# Editing a minibinder against a NikR nickel-binding domain

The target is the transcription factor NikR nickel binding C-terminal domain-containing protein from unclassified Euryarchaeota.

Target sequence: MVVFSISMGSKELKDFDETWKALGYASRSDAIRNAVHKFAAQNKWTKITSESEHFLISIVYESKKKHNVHEVMHDFADVIHSSMHTHFNDTCVEQLVLRGDTGRVQEMLGHLASLKEVRVCNCIV

Starting binder sequence: GLTITREVTPERITVTIIWDDGLEVITIEVNVPREEYGLRLLPIMVRMQLRRVASLVQEILRRRQ

Structure prediction before any mutation:
Amino acid sequence: MVVFSISMGSKELKDFDETWKALGYASRSDAIRNAVHKFAAQNKWTKITSESEHFLISIVYESKKKHNVHEVMHDFADVIHSSMHTHFNDTCVEQLVLRGDTGRVQEMLGHLASLKEVRVCNCIV
Amino acid sequence: GLTITREVTPERITVTIIWDDGLEVITIEVNVPREEYGLRLLPIMVRMQLRRVASLVQEILRRRQ
């Protein structure tokens, strides 16, 4: 077991503490380990090998951000194999099956990650 | 009510699923290429989306009482 320390702002830490307690984690350390695991899993695409031909990602955003998300999707249509779009209330969800040049996929994900108030989740297929 | 439409081009198939009861609207669009892998995915994706619609409809109706 390796131990390290981090520094955080007091407001940030208070918000984090309230969150992991509400979610039912056993400790701050448990919540942090889970967050680190999720971060690594969600960003594994930066270390993707050519063995995986397909990626499944979800993009969650409010309808007001639709033009920003769709502009990226249009620019990277060459790597979008299949798509599902769901609209309910003011929320939109794009579920994309990506296939193609790994560099282009990584570039698309970077552009999506830069959009404010747009959440991107990736899954390894 | 529930509406399912299909648009077919030489390159792609789009299936649109709309549930609209005048109060709330759920819109789903599925798009796949017209090639072997895309054609195999299509029924799977449509089935998944119909289950999602059913789940959302149940939640809407439960909320309304």

Every structure here is predicted, and every binding outcome is computed from those structures rather than measured.

## Trial 1: Binder positions 29 and 32

Changing binder glutamate 29 to aspartate and valine 32 to leucine makes predicted affinity fall sharply. In the binder's third strand, Glu29 forms a backbone hydrogen bond with target His85, while Val32 only grazes target His81 and Ser82. The variant cannot be placed reliably on the target, and the effects of the two edits cannot be separated. The starting sequence remains the working design.

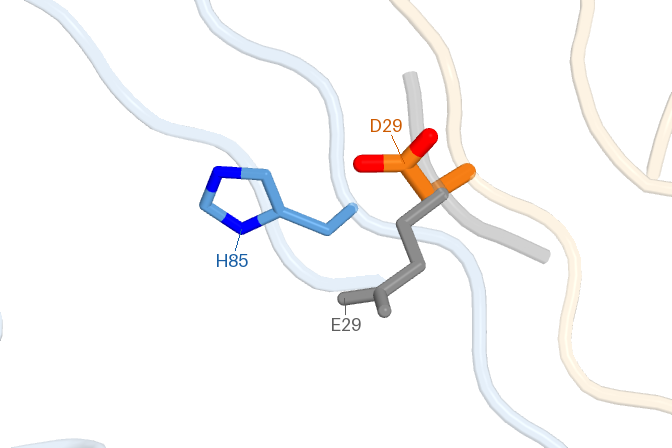
Binder glutamate 29 to aspartate beside target His85, with the old side chain in gray, the new one in orange and the target in blue. Dashes in these pictures mark polar contacts in a single prediction; a bond that most other predictions lack is treated as absent in the text.

## Trial 2: Binder position 27

With binder threonine 27 changed to asparagine, predicted affinity is lower. Thr27 pairs its backbone with that of target His87, whereas the variant has no dependable bound arrangement. Threonine branches close to the backbone and favors extended strands more than asparagine does, so the edit may make this pairing harder to hold. Thr27 stays.

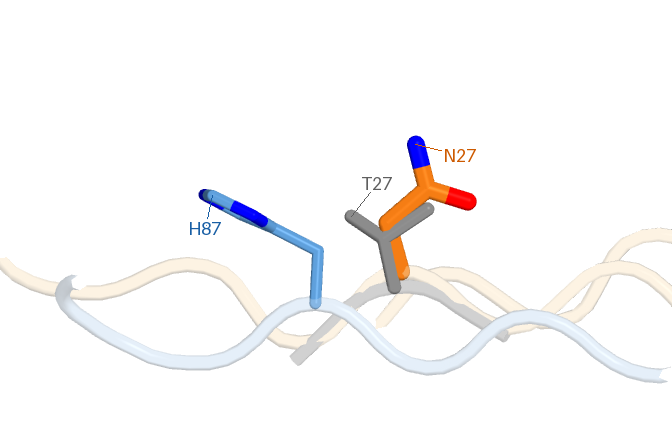
Binder threonine 27 to asparagine, shown with target His87.

## Trial 3: Binder positions 31 and 37

Editing binder asparagine 31 to leucine and tyrosine 37 to asparagine is predicted to be harmful. Asn31 makes a backbone hydrogen bond with target Ser83, and Tyr37, in the binder's helix, rests against target His54 and His81. The new complex is too uncertain to show what becomes of these contacts. Either edit could be responsible, and neither is kept.

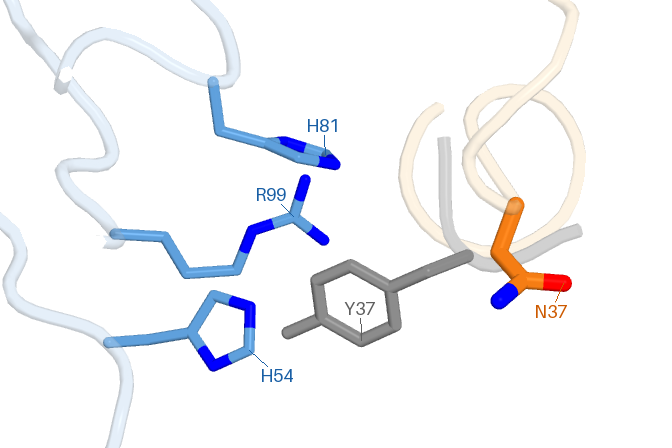
Binder tyrosine 37 to asparagine, with target His54, His81 and Arg99.

## Trial 4: Binder position 28

The edit is binder isoleucine 28 to serine, and predicted affinity rises. Ile28, in the third strand, lies against target Thr86; the smaller, polar serine instead hydrogen-bonds to the backbone of target His85. Target Thr86 also changes hydrogen-bond partners, from binder Arg52 to binder Gln49. A small hydroxyl side chain plausibly suits this polar spot better than a bulky hydrocarbon. Ser28 enters the working design.

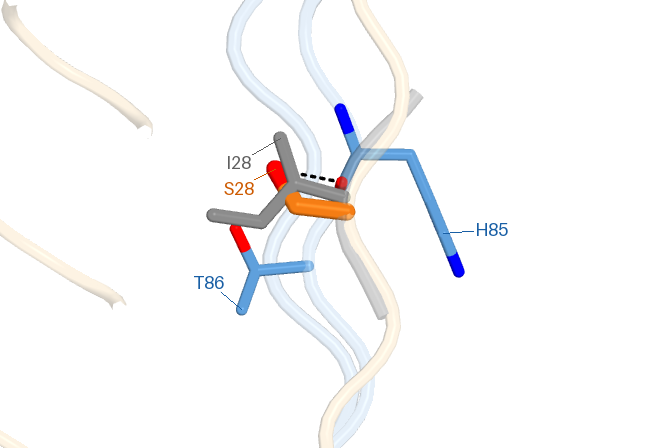
Binder isoleucine 28 to serine, next to target His85 and Thr86.

## Trial 5: Binder position 25

When binder valine 25 changes to phenylalanine, computed binding goes down. Val25, early in the third strand, only brushes target His87, Phe88 and Asn89. The new ring settles against His87, but binder Glu24 loses contact with target Phe88, binder Tyr37 leaves target His54, and binder Glu35 loses its hydrogen bond to target His81. Making room for the ring may shift the binder at a cost elsewhere. Val25 is retained.

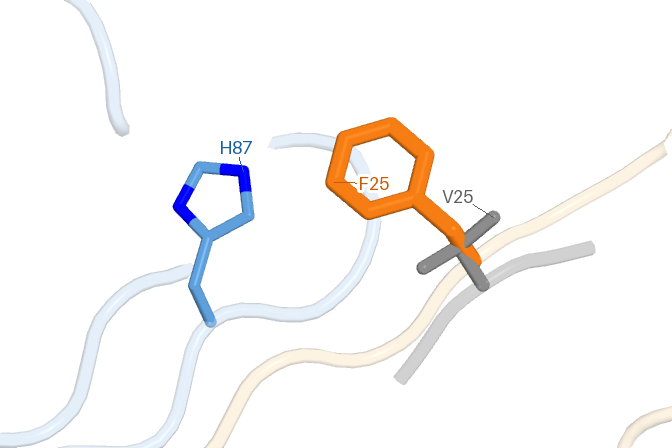
Binder valine 25 to phenylalanine, beside target His87.

## Trial 6: Binder positions 37 and 52

Changing binder tyrosine 37 to asparagine and arginine 52 to phenylalanine gives what is expected to be a stronger binder. Both positions are in the helix. Asn37 gives up the tyrosine's packing against target His54 and His81, only skimming the latter. Phe52 keeps contact with target Thr86 and trades arginine's hydrogen bond to target Gln95 for packing against target Val93, a natural partner for a nonpolar ring.

Binder Ser28 now touches target Thr86 and hydrogen-bonds to it instead of His85, while binder Glu24 and Ile60 lose contact with target Phe88. The new hydrophobic contact may explain the gain, but neither edit is tested alone. Both are carried forward.

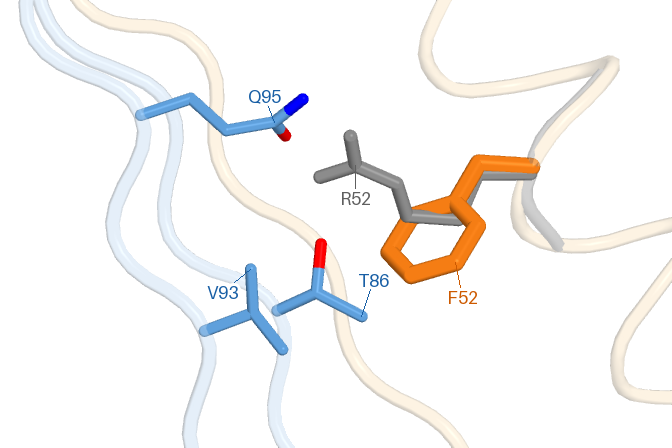
Binder arginine 52 to phenylalanine with target Thr86, Val93 and Gln95, the old binder overlaid on the new pose.

## Trial 7: Binder position 32

Predicted affinity falls when binder valine 32 is changed to isoleucine. Either side chain contacts target Ser82 from the third strand, but in the variant binder Met45 no longer touches target Ser83. The extra carbon may disturb a close fit between the binder's strand, its helix and the target. The working design keeps valine.

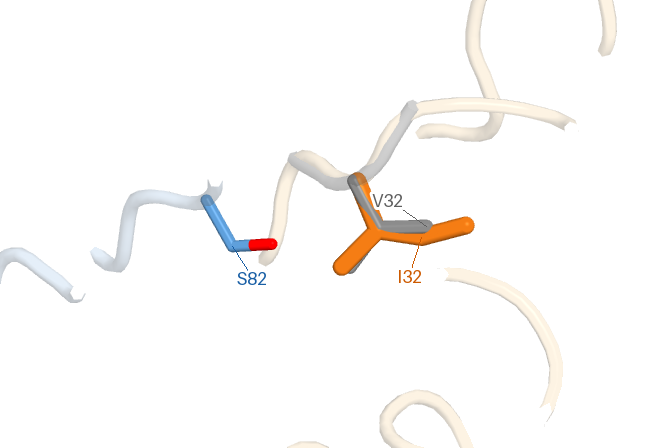
Binder valine 32 to isoleucine, alongside target Ser82.

## Trial 8: Binder positions 33 and 41

This trial changes binder proline 33 to isoleucine and leucine 41 to tyrosine, and predicted affinity is lower. Ile33 preserves proline's packing against target His81 and adds a backbone hydrogen bond to it. In the helix, Leu41 scarcely reaches target His81 and Ser82, whereas Tyr41 meets target His54, His81 and Val97 and hydrogen-bonds to His54.

Meanwhile, binder Arg12 loses its hydrogen bond to the target His81 backbone, and binder Val32 comes away from target Ser82. These losses may outweigh the additions, though neither edit can be singled out. Both are dropped.

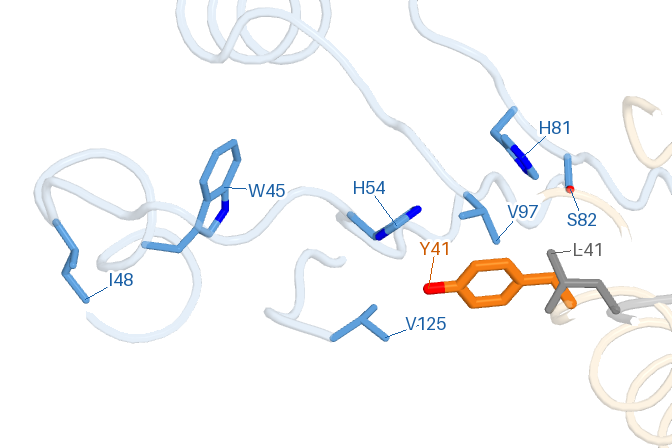
Binder leucine 41 to tyrosine among target residues including Trp45, Ile48, His54, His81 and Val97.

## Trial 9: Binder positions 28 and 56

Binder serine 28 goes to glycine and leucine 56 to isoleucine, a combination predicted to be harmful. Lacking a side chain, Gly28 loses serine's hydrogen bond and packing with target Thr86. Ile56 still meets target Phe88 from the helix, and binder Gln49 gains a hydrogen bond to the target His85 backbone. Glycine's lost contacts and greater flexibility are plausible causes, although Ile56 may contribute. The working design is unchanged.

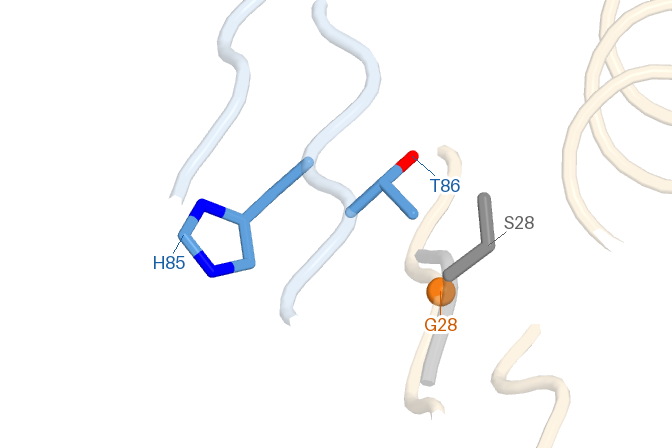
Binder serine 28 to glycine, with target His85 and Thr86.

## Trial 10: Binder positions 25 and 41

Changing binder valine 25 to methionine and leucine 41 to methionine leaves computed binding about the same. Met25, like valine, stays at the fringe of target His87, Phe88 and Asn89. The flexible Met41 reaches target His81 and Val97, but binder Met45 loses contact with target Ser83. Gain and loss may roughly cancel, and neither edit is adopted.

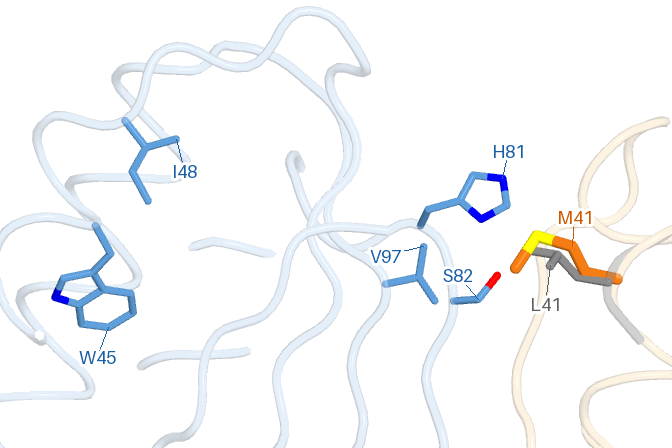
Binder leucine 41 to methionine, with target Trp45, Ile48, His81, Ser82 and Val97.

## Trial 11: Binder positions 28 and 33

With binder serine 28 changed to histidine and proline 33 to tyrosine, the design is expected to be a much weaker binder. Ser28 hydrogen-bonds to target Thr86 and Pro33 sits against target His81, but the variant yields no trustworthy placement. Two large rings may crowd the paired strands, though there are no reliable new contacts to confirm this. Both edits are discarded.

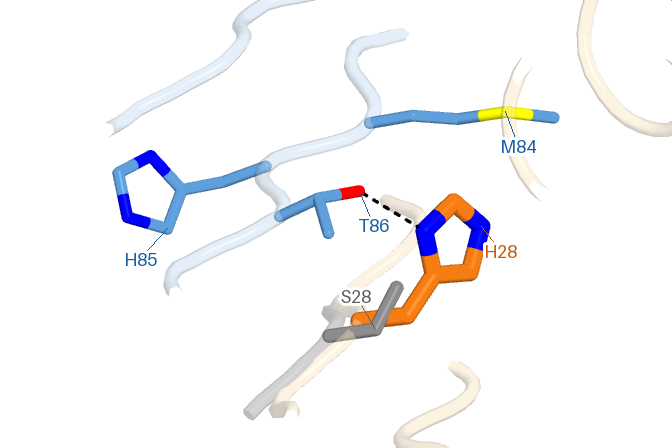
Binder serine 28 to histidine, near target Met84, His85 and Thr86.

## Trial 12: Binder position 52

Editing binder phenylalanine 52 to tyrosine lowers predicted affinity. The ring still lies against target Thr86 but loses target Val93, and renewed contact between binder Ile60 and target Phe88 does not compensate. Since tyrosine differs only by a hydroxyl, the result suggests that a polar tip fits poorly beside the target's nonpolar valine. Phe52 stays.

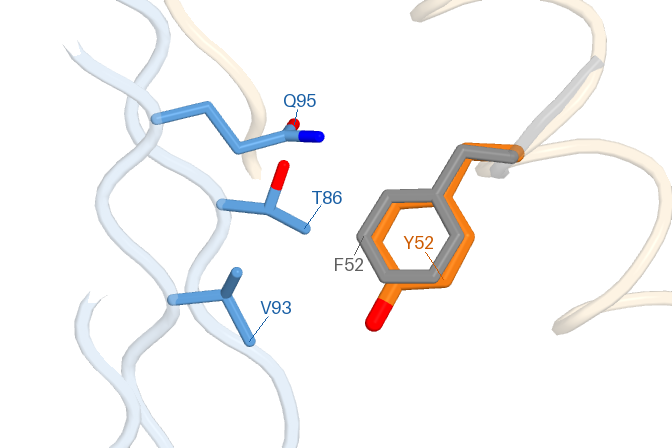
Binder phenylalanine 52 to tyrosine, with target Thr86, Val93 and Gln95.

## Trial 13: Binder position 29

Binder glutamate 29 changes to leucine, and computed binding goes down steeply. Glu29 pairs with target His85 through the backbone, while the leucine variant has no reliable bound position. Leucine has the same backbone groups, so that hydrogen bond alone does not explain the loss. Glutamate's charge or polarity may matter, and it is retained.

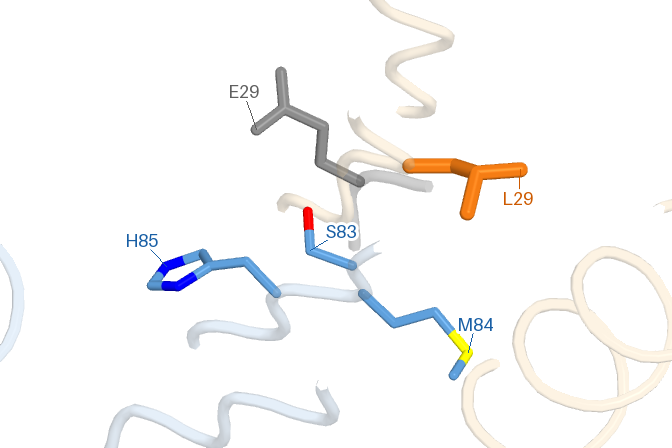
Binder glutamate 29 to leucine with target Ser83, Met84 and His85, the variant overlaid on the earlier design's pose.

## Trial 14: Binder positions 12 and 32

The edits are binder arginine 12 to phenylalanine and valine 32 to asparagine, and predicted affinity falls. Arg12, in the second strand, hydrogen-bonds to the target His81 backbone, and Val32 contacts target Ser82. Neither replacement holds a consistent contact. Binder Glu35 also loses its hydrogen bond to target His81, although binder Asn31 gains one to target Ser83. Removing a hydrogen-bond donor and a strand-favoring valine together probably loosens this end of the interface. Neither edit is kept.

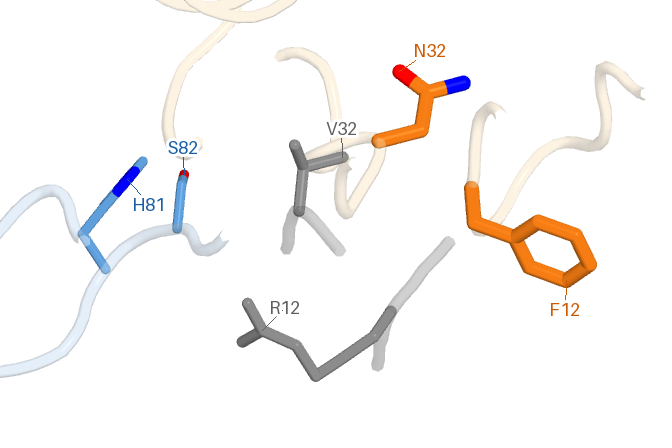
Binder valine 32 to asparagine and arginine 12 to phenylalanine, with target His81 and Ser82.

## Trial 15: Binder position 24

Changing binder glutamate 24 to alanine is predicted to be harmless, with no clear benefit either. Glu24 sits in a loop and makes only glancing contact with target Asn89, and alanine makes no lasting contact at all. This side chain appears to contribute little to the interface. The working design keeps Glu24.

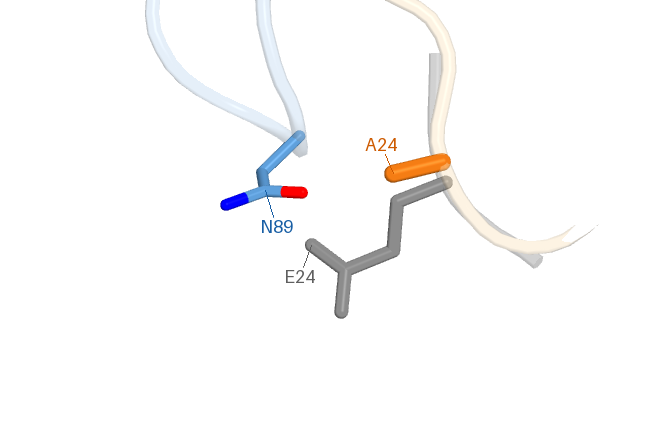
Binder glutamate 24 to alanine, near target Asn89.

## Trial 16: Binder position 41

With binder leucine 41 changed to phenylalanine, predicted affinity is higher. Where leucine hardly reaches target His81 and Ser82, the ring nestles among target Trp45, Ile48, His54, His81 and Val97. Other helix residues engage too: binder Asn37 meets target His54, binder Met45 meets target Trp45, and binder Arg40 forms a salt bridge with target Glu51.

A broad, nonpolar ring seems to fill this aromatic and aliphatic pocket well. Methionine and tyrosine reach only part of it, although their trials each include a second edit. Phe41 joins the working design.

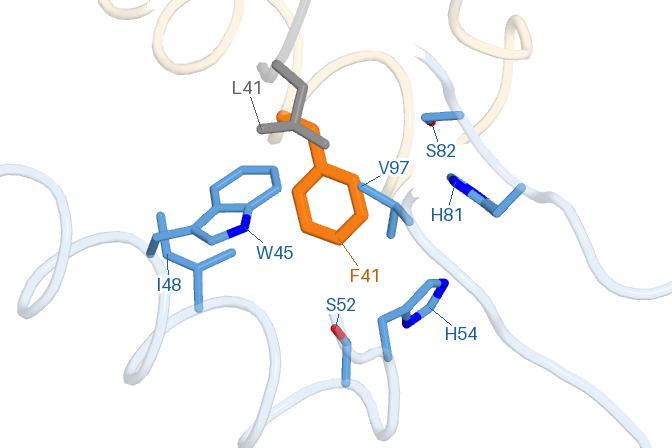
Binder leucine 41 to phenylalanine among target residues including Trp45, Ile48, His54, His81 and Val97.

## Trial 17: Binder position 35

Editing binder glutamate 35 to aspartate leaves predicted affinity essentially unchanged. The shorter loop residue keeps the hydrogen bond to target His81 and also rests against it. Binder Pro33 gains contact with target Ser82, while binder Arg51 loses contact with target His37. Either acidic side chain appears able to serve here, and Glu35 remains.

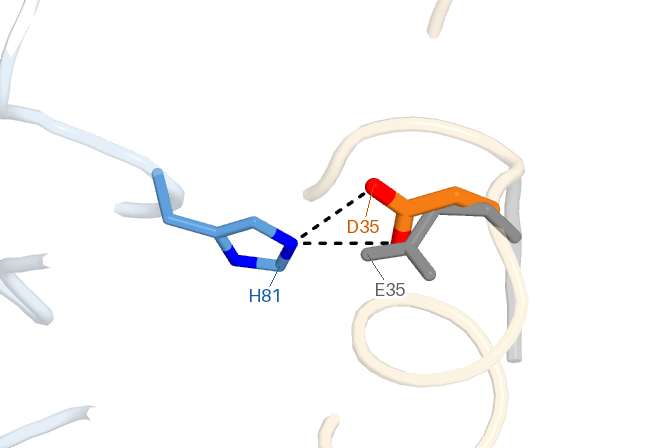
Binder glutamate 35 to aspartate, beside target His81.

## Trial 18: Binder positions 29 and 41

Changing binder glutamate 29 to asparagine and phenylalanine 41 to glutamate is predicted to be very harmful. Asn29 preserves the backbone pairing with target His85. Glu41 hydrogen-bonds to target His81 and Ser82 but gives up all the ring's packing. Binder Val32, Glu35 and Asn37 also lose their respective contacts with target Ser82, His81 and His54. A charged group is probably a poor substitute for a ring in this largely hydrophobic pocket, though Asn29 may share the blame. Both edits are rejected.

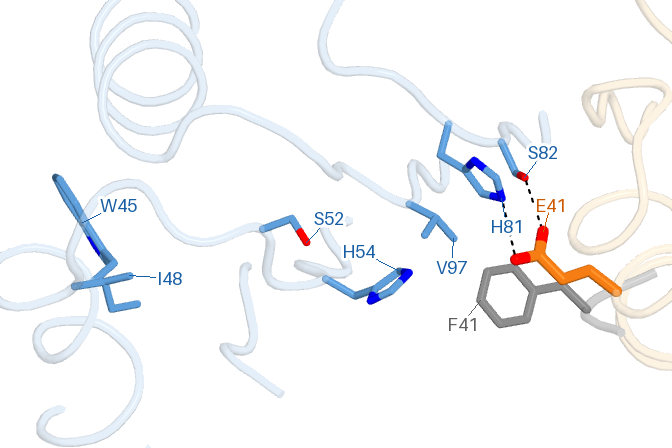
Binder phenylalanine 41 to glutamate, with target residues including Trp45, Ile48, His54, His81, Ser82 and Val97.

## Trial 19: Binder position 29

When binder glutamate 29 changes to glutamine, computed binding goes down. The backbone hydrogen bond to target His85 survives, so the contacts do not account for the decline. Glutamine is about the same size but neutral, which suggests that the negative charge helps. Aspartate keeps that charge yet fares badly in trial 1, so length may matter too, unless the accompanying edit is responsible. Glu29 stays.

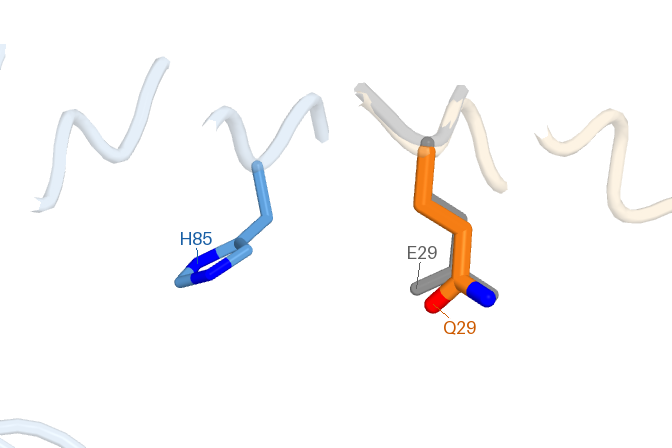
Binder glutamate 29 to glutamine, next to target His85.

## The resulting design

The best design overall is the working design from trial 16, whose predicted affinity is far higher than that of the starting binder and whose interface is modelled with confidence. It carries isoleucine 28 to serine, tyrosine 37 to asparagine, leucine 41 to phenylalanine and arginine 52 to phenylalanine.

Final binder sequence: GLTITREVTPERITVTIIWDDGLEVITSEVNVPREENGLRFLPIMVRMQLRFVASLVQEILRRRQ

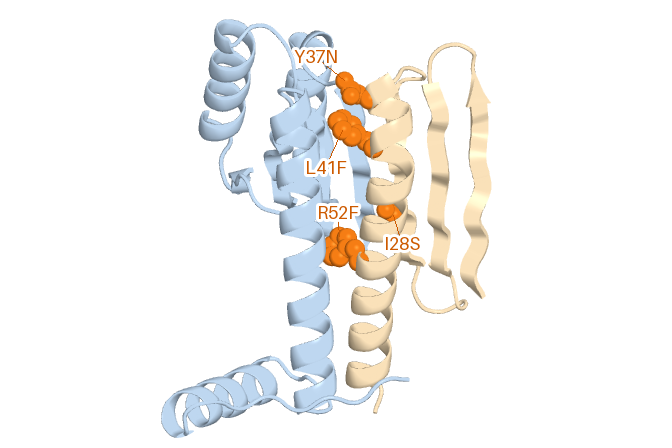
The whole final complex, with the target in pale blue, the binder in pale orange and the side chains that differ from the start as orange spheres.

## What this target wants from a binder

The predictions favor a strand that pairs with the target's own, joining the backbones of binder Thr27, Glu29 and Asn31 to target His87, His85 and Ser83. Side chains matter even where the backbone makes the bond. Along this binder strand, the favored choices are a strand-forming threonine at 27, a small polar serine at 28, a charged glutamate at 29 and a compact valine at 32. At one end, binder Arg12 and an acidic residue at 35 hydrogen-bond to target His81, with binder Pro33 packed against it. At the other, nonpolar binder Ile26 and Leu56 cover target Phe88.

On the binder's helix, the predictions favor phenylalanine at 41, in the pocket formed by target Trp45, Ile48, His54, His81 and Val97, and at 52, against target Thr86 and Val93. Between them, binder Ile44, Met45 and Met48 surround target Trp45, and binder Gln49 hydrogen-bonds to target Thr86 and Gln95, though no trial tests these positions.

The single edits to avoid on the binder are phenylalanine at 25, asparagine at 27, leucine or glutamine at 29, isoleucine at 32 and tyrosine at 52. Glycine or histidine at 28, bulkier residues at 33, glutamate at 41 and removal of Arg12 also look unfavorable, on the weaker evidence of paired edits. Overall, the predictions favor keeping the paired strand uncrowded while nonpolar rings on the helix fill the target's hydrophobic patches.